# Fitting a helical minibinder to a CopG family regulator

The chemical problem at this site is how to cover a mixed surface. Aromatic and aliphatic side chains lie beside lysines and a threonine on the target's helices, with a proline-containing loop nearby. A binder has to bury the nonpolar parts without stranding polar groups away from water or a partner.

The target was a CopG family transcriptional regulator from Acidithiobacillus, possibly a single domain of it: MRVFTDKKTGKTFVEIPTRAPSKMQIYAKTLAFATGKTLKTMIREATERFLKEKPWEHGLKWRPTKGLTYTVKDQIGQKEATGWMQVNIRLPAELGNALEKLAVQQNVSVSSVGYTLLYWWTWWVYPPASERARREAILRRDSKEMEKNEKEYLNKKRQEAKQDDNDNDDSPDTEV

The starting design was an 80-residue minibinder: SLKEQTDAVVDELFALMLLLVAKYENLPGKKQDKVKELGIIFLEFIFQYYFGDDPDNDEEYARYLKKARKLANELKKYVN

The predicted pose of the binder on its target:
């Protein structure tokens, strides 16, 4: 991770080199201008949300660190070689340092964190409006299911306590 | 196959978007607005094609192919 200072503002930035499929990079750049954002602004926002939402705790897998198992065919359904290309993720120093700390905590390279962040933002977080609505409906259903399961668990515990109380209240006198 | 034809046009969409991404900041404002609109259509199409329901038959692939070709024709108007 390289550290440098913006000549205009005097602010410190870091640069995280990583690699990503060219199609993923084209999609991410298109996403920035389609939403009226600079790439810099979009990447900063993506990083802030990544650290807040912690998607690796909710099923997002880190990119494998063994390059020998990666092929030019990636998980986005491409049949032809897309060619992985270097991309440098430029961030304010605080965010870059947080990603580096995360990499240490998760026992992965900072490059793997960078790729996983781009993948997550490109394909998982910023879907078209119709797909967002569909995902929100799924999440509401899953939350209801989890809430229902928790209520069933609590009811079971309450009945066990009620049954124990009844046994205590209704226990025959063993002094016979 | 219709799947192969669709995949080829999808590759063409990415090639066209690469050119437009490189030119975007230098386009006149009216062209920027049109390219932004087409960029949104591209994002929706690509996401649906890769992460929507898998096509089960030739009719579904033909639908994707028609949409992809229409988008490619629109994008071509702005690459030069």
């Amino acid at each position: 991770m390289r550290v440098f200072t913006d000549k205009k503002t005097g602010k410190t930035f870091v640069e995280i080199p990583t690699r990503a499929p060219s199609k993923m990079q084209i999609y991410a750049k298109t996403l920035a201008f389609a939403t009226g954002k600079t790439l810099k602004t979009m990447i900063r926002e993506a990083t802030e949300r990544f650290l807040k939402e912690k998607p690796w705790e909710h099923g997002l897998k880190w990119r494998p660190t063994k390059g020998l198992t990666y092929t030019v065919k990636d998980q986005i359904g491409q049949k032809e070689a897309t060619g992985w290309m270097q991309v440098n993720i430029r961030l304010p120093a605080e965010l870059g340092n947080a990603l580096e700390k995360l990499a240490v905590q998760q026992n992965v390279s900072v490059s793997s964190v960078g790729y996983t962040l781009l993948y997550w933002w490109t394909w998982w977080v910023y879907p078209p409006a119709s797909e967002r609505a569909r995902r929100e409906a799924i999440l509401r259903r899953d939350s209801k299911e989890m809430e229902k399961n928790e209520k069933e668990y609590l009811n079971k515990k309450r009945q066990e306590a009620k049954q124990d109380d009844n046994d205590n209240d209704d226990s025959p006198d063993t002094e016979v | 196959s219709l799947k192969e034809q669709t995949d080829a046009v999808v590759d063409e969409l990415f090639a066209l978007m690469l050119l437009l991404v490189a030119k975007y900041e230098n386009l006149p404002g009216k062209k920027q607005d049109k390219v932004k609109e087409l960029g949104i259509i591209f994002l929706e199409f690509i996401f649906q094609y890769y992460f929507g329901d898998d096509p089960d038959n030739d009719e579904e692939y033909a639908r994707y192919l028609k949409k992809a070709r229409k988008l490619a024709n629109e994008l071509k108007k702005y690459v030069n």

Nothing was measured experimentally; all structures and binding effects were computational predictions. A script chose the swaps, and each candidate was compared with the baseline, the best design up to that point. Swapped residues always belong to the binder.

## 1. V21K

V21, in the binder's first helix, rested against target K29 and F33. Introduced into this binder, V21K was a major setback for predicted binding. No reliable complex emerged, and the baseline was kept. Lysine probably suited neither neighbor, putting a positive charge near another lysine and taking a compact nonpolar group away from the aromatic ring.

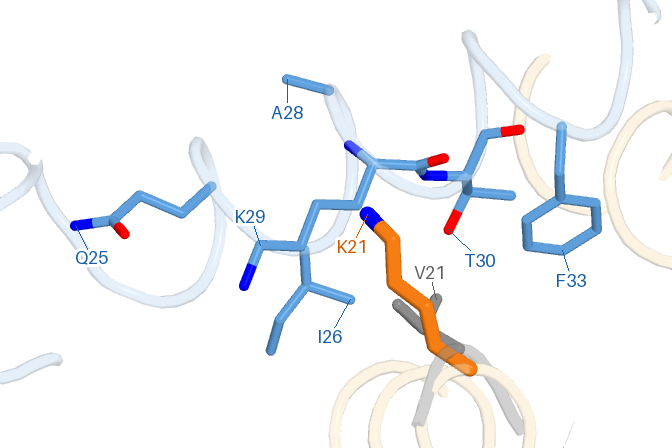
V21K is shown near target I26, K29, T30 and F33, with the old side chain gray, the new one orange and target residues blue. These views use one predicted model apiece and draw its polar contacts as dashes; the text goes by what most predictions agree on, which may be fewer bonds.

## 2. D11N, M17N, Y24W and I40N

In the first helix, D11 formed a salt bridge with target K23, M17 lay against target T30 and F33, and Y24 also met F33. In the second, I40 grazed target A34.

Together the swaps sharply weakened modelled binding, left no dependable pose and were dropped. The asparagines removed a charge and made two nonpolar positions polar, while tryptophan added bulk. Any of these could have contributed.

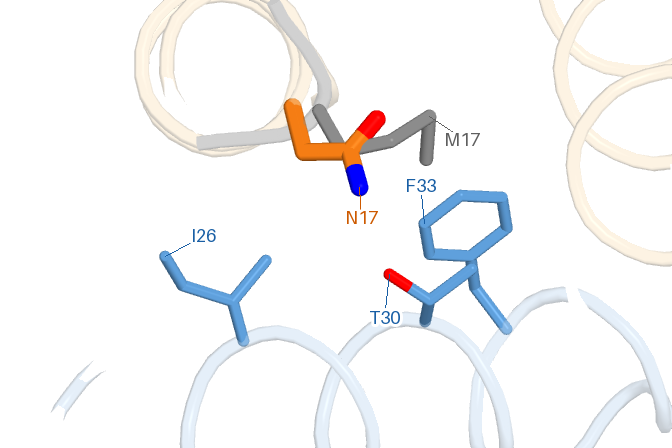
M17N is shown with target I26, T30 and F33.

## 3. L18D, V35L, E44D and F47K

L18 touched target I26, V35 touched target F33, and E44 had no lasting contact. F47, in the second helix, lay against target P127, P128 and E131.

With these swaps, predicted binding rose, and the candidate became the baseline. The binder repositioned, with D18 still against I26, L35 against F33 and D44 still free. K47 now lay along target W123 and hydrogen-bonded to its backbone. Lysine can offer both a hydrocarbon stem for packing and an amine for a carbonyl oxygen, which may have helped, although no swap was isolated.

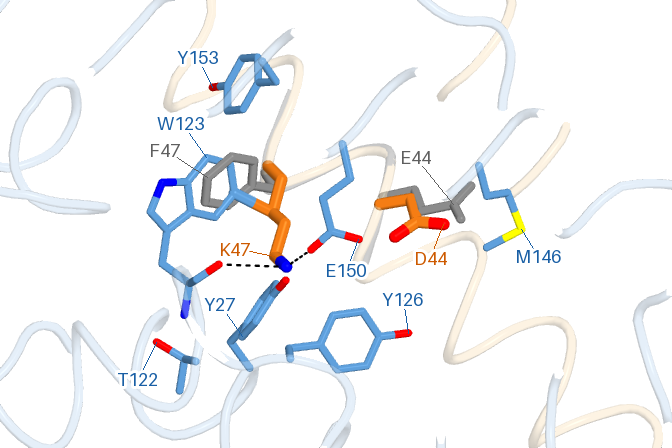
F47K and E44D are shown with target residues including Y27, T122, W123 and Y126.

## 4. G39R

G39, in the second helix, only brushed target T30. Compared with the baseline, G39R was predicted to reduce affinity greatly. The candidate could not be placed with confidence and was discarded. Glycine probably let the helix approach the target closely, leaving too little room for arginine or for water around its charge.

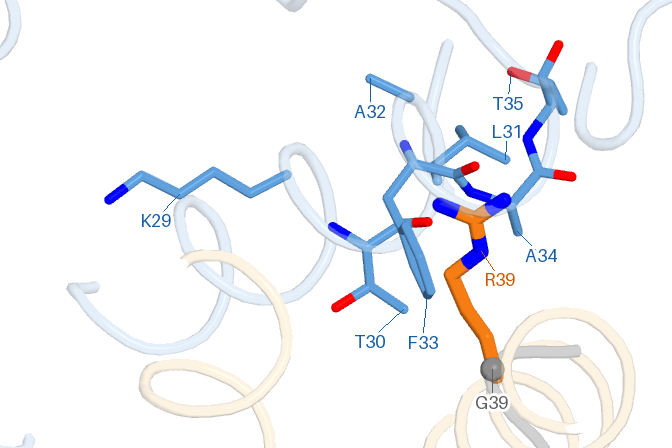
G39R is shown beside target T30, L31, F33 and A34.

## 5. F42Y and K47V

F42 contacted target T30, while K47 lay against target W123 and bonded to its backbone. Carrying F42Y and K47V, the binder was expected to attach far less firmly. It had no convincing pose, and the baseline stood.

Valine could not supply lysine's reach or side-chain hydrogen bond, and tyrosine may have pushed a hydroxyl into a snug space. The two effects could not be separated.

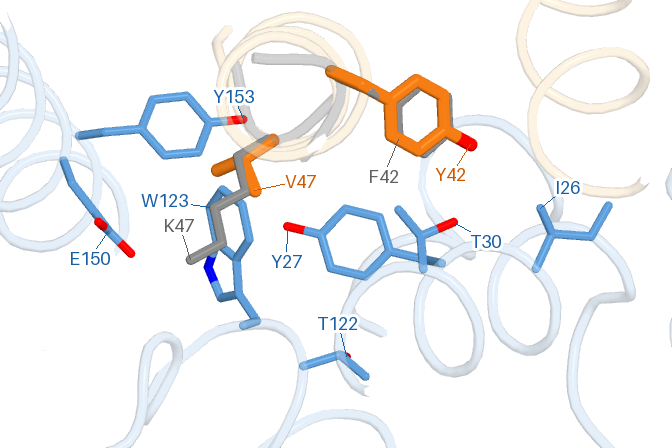
K47V and F42Y are shown with target Y27, T30, T122 and W123.

## 6. I41F, L43M, Y50Q and F51L

All four positions lay in the second helix. I41 had no persistent target contact, L43 sat among target Y27, T30 and L31, Y50 hydrogen-bonded to target K23, and F51 met target W123.

This set was a setback for computed binding and was not kept. In the altered pose, F41 remained away from the target, and M43 and L51 kept their predecessors' partners, but Q50 only skimmed K23. The lost hydrogen bond or the smaller surface offered to W123 might have explained the decline.

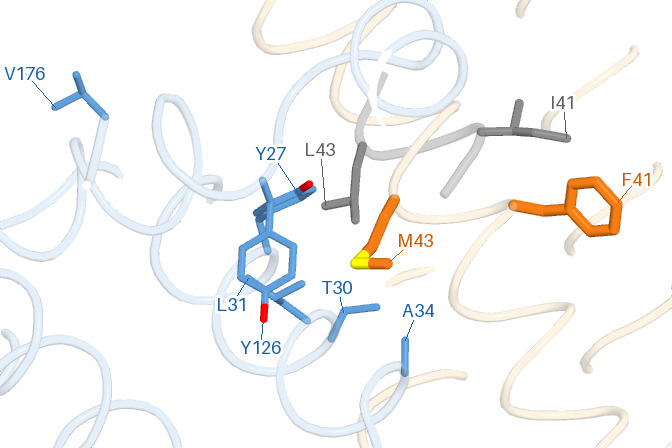
L43M and I41F are shown with target Y27, T30, L31 and A34.

## 7. L43I and F51M

L43 nestled against target Y27, T30 and L31, and F51 against target W123. The pair of swaps weakened predicted binding, so the baseline remained.

Both replacements kept those partners as the binder moved, and K47 even gained a hydrogen bond to the backbone of target Y126. The contacts therefore did not explain the loss. As in the previous candidate, leucine's shape at 43 or the aromatic ring at 51 may have mattered more than being nonpolar alone.

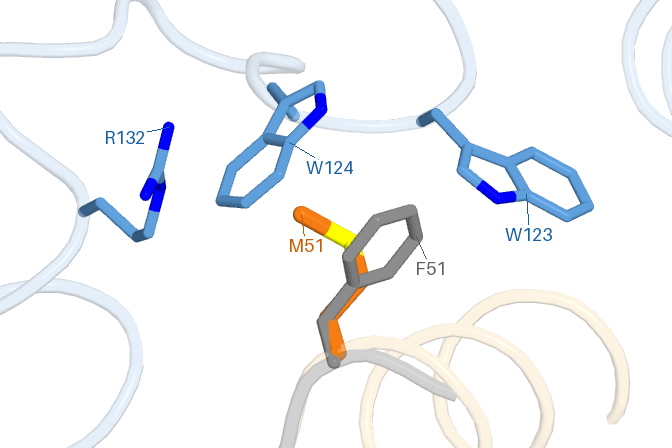
F51M is shown with target W123, W124 and R132.

## 8. Y64K

Y64, in the third helix, made no regular contact with the target. With Y64K, modelled binding rose, and the swap was carried forward.

K64 also stayed clear of the target, but the pose changed. Binder M17 reached target I26, V21 reached target T30, and K47 bonded to the backbone of target Y126. The benefit was presumably indirect, perhaps through a change in how the binder's helices sat together.

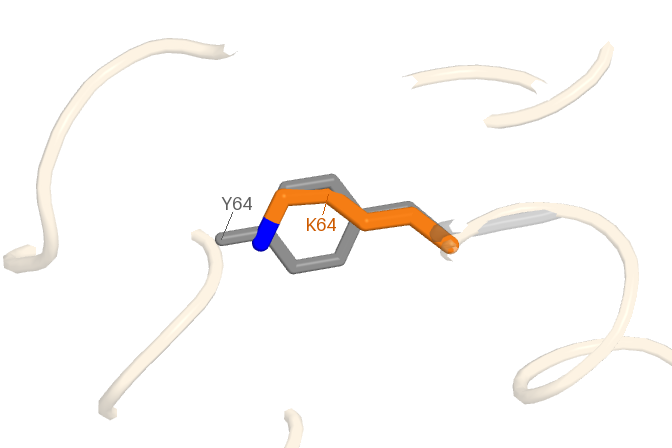
Y64K is shown with no target residue close enough to draw.

## 9. D7E

D7, early in the first helix, had no stable partner on the target. Relative to the baseline, D7E was predicted to reduce affinity, and it was set aside.

E7 found no partner either. The binder shifted, losing the hydrogen bond from its L43 backbone to target Y27 and that from K47 to the backbone of target Y126. Those losses may have accounted for the result, but how one extra methylene caused them was unclear.

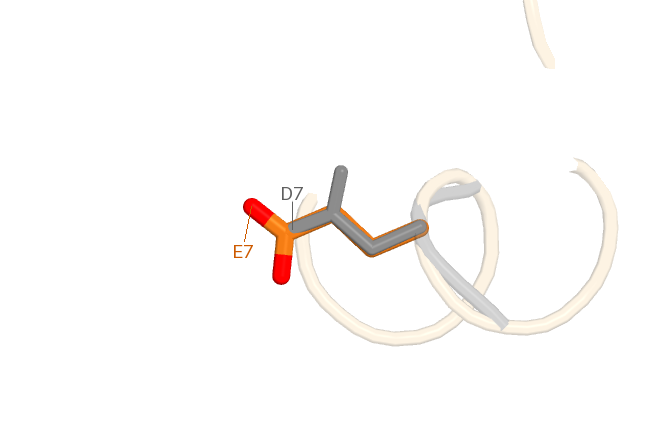
D7E is shown without any nearby target residue.

## 10. F14W and I40Y

F14 lay against target K23 and I26, while I40 lightly touched target A34 and Y126. Carrying F14W and I40Y, the binder was expected to hold on much less firmly. No trustworthy complex was obtained, and neither swap was kept. Both enlarged a side chain facing the target, so crowding at either position was plausible.

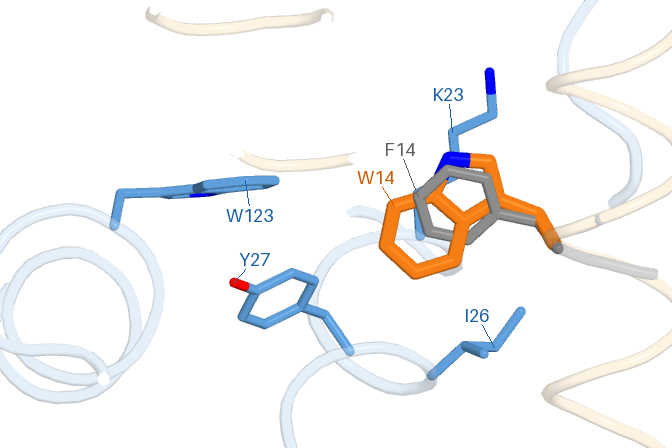
F14W is shown with target K23, I26, Y27 and W123.

## 11. V21A, L35V, F45Y and K67A

V21 contacted target K29, T30 and F33, and L35 just reached F33. F45 in the second helix and K67 in the third had no sustained target contact.

The combination was a large setback for predicted binding, gave no reliable pose and was dropped. Alanine would have filled less of the space at 21, and the failure of lysine there also suggested a need for a mid-sized nonpolar group. The other swaps may have contributed, including through the binder's own fold.

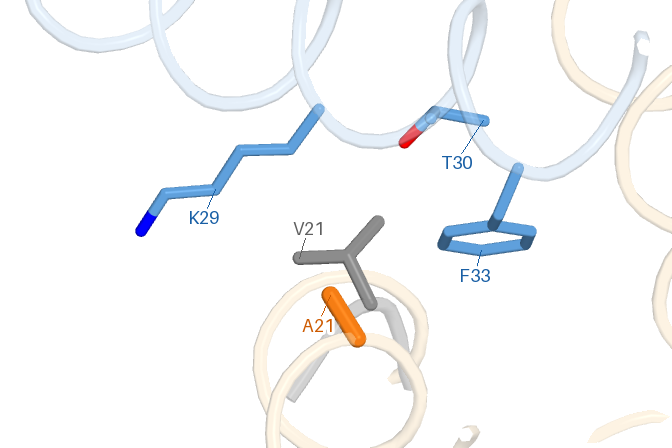
V21A is shown with target K29, T30 and F33.

## 12. L35M, L43Y, F45Y and F51L

L35 skimmed target F33, F45 lacked a regular target contact, and F51 met target W123. L43 touched target Y27, T30, L31 and Y126, with its backbone hydrogen-bonded to Y27.

These swaps severely weakened computed binding. The pose was uncertain, and the baseline was retained. Tyrosine may have been too bulky for leucine's closely surrounded position, but F45Y and F51L had each appeared in another losing candidate, so the cause stayed open.

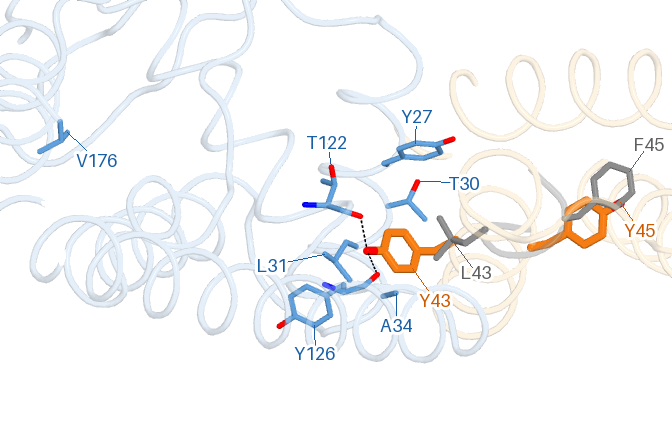
L43Y and F45Y are shown with target Y27, T30, L31 and Y126.

## 13. F14A

F14 covered target K23 and I26. With F14A alone, predicted binding dropped steeply; no credible pose remained, and phenylalanine was kept. A methyl group probably could not replace the ring's packing against isoleucine and the lysine stem. Together with the less clear-cut F14W result, this suggested a position sensitive to size.

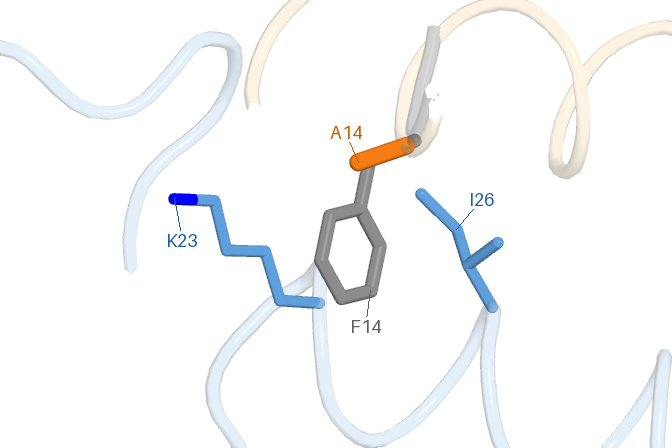
F14A is shown with target K23 and I26.

## 14. L27R and D53Y

L27 and D53 sat in binder loops, neither in steady contact with the target. Compared with the baseline, the pair was predicted to enhance affinity, and both swaps were adopted.

Neither new residue engaged the target, but the binder resettled. D18 formed a salt bridge with target K29 and Q32 met target F33, while M17 left target I26 and V21 left K29. The new charge pair may have outweighed the lost packing, though neither loop swap could be credited alone.

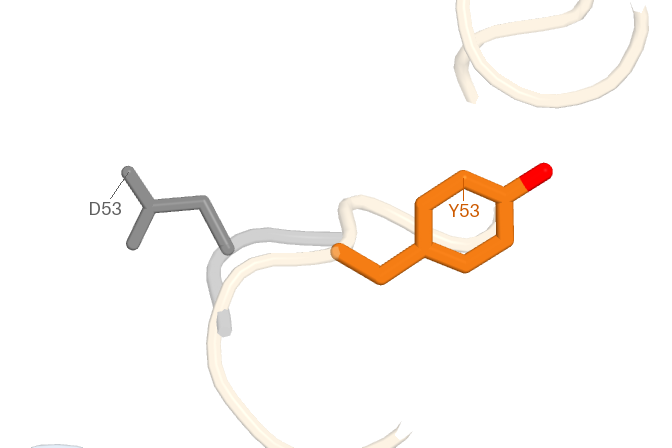
D53Y is shown with no target residue within drawing range.

## 15. D44E

D44, in the second helix, made glancing contact with target P128. Carrying D44E, the binder was expected to attach with about equal firmness, and the baseline was left unchanged. E44 likewise only grazed P128 despite a shift in pose. This peripheral position apparently accommodated either acid, suggesting that E44D had contributed little in candidate 3.

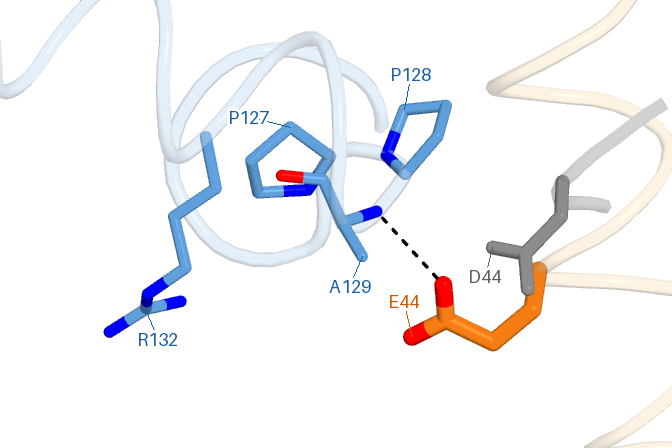
D44E is shown with target P127, P128, A129 and R132.

## The resulting design

Candidate 14 was the best overall, carrying L18D, L27R, V35L, E44D, F47K, D53Y and Y64K. Its predicted binding was far better than that of the starting design, and its interface was modelled with confidence.

Final sequence: SLKEQTDAVVDELFALMDLLVAKYENRPGKKQDKLKELGIIFLDFIKQYYFGYDPDNDEEYARKLKKARKLANELKKYVN

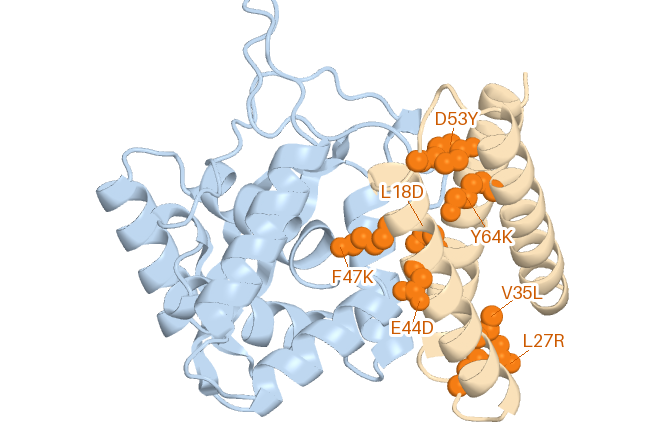
The final complex is shown with the target pale blue, the binder pale orange and side chains that differ from the start as orange spheres.

## What this target wants

The predictions favored fitted nonpolar side chains along the target helix from K23 to A34: phenylalanine at binder 14 against K23 and I26, valine at 21 against T30 and F33, and leucine at 43 against Y27, T30 and L31. Binder M17, L35, I40 and F42 extended this surface, and glycine at 39 appeared to allow a close approach. Of these, only 14, 21 and 39 were tested alone.

The best model also paired binder acids D11 and D18 with target K23 and K29. Binder I46, Y50 and F51 gathered around target W123, while K47 hydrogen-bonded to the backbone of target T122, W123 and Y126, which argued for a long hydrogen-bond donor there.

The predictions disfavored lysine at 21, arginine at 39 and alanine at 14, and, less certainly, extra bulk at 14, 40 or 43 or loss of the ring at 51. Swaps outside the interface moved predicted binding in both directions, so even those positions could not be treated as free to change.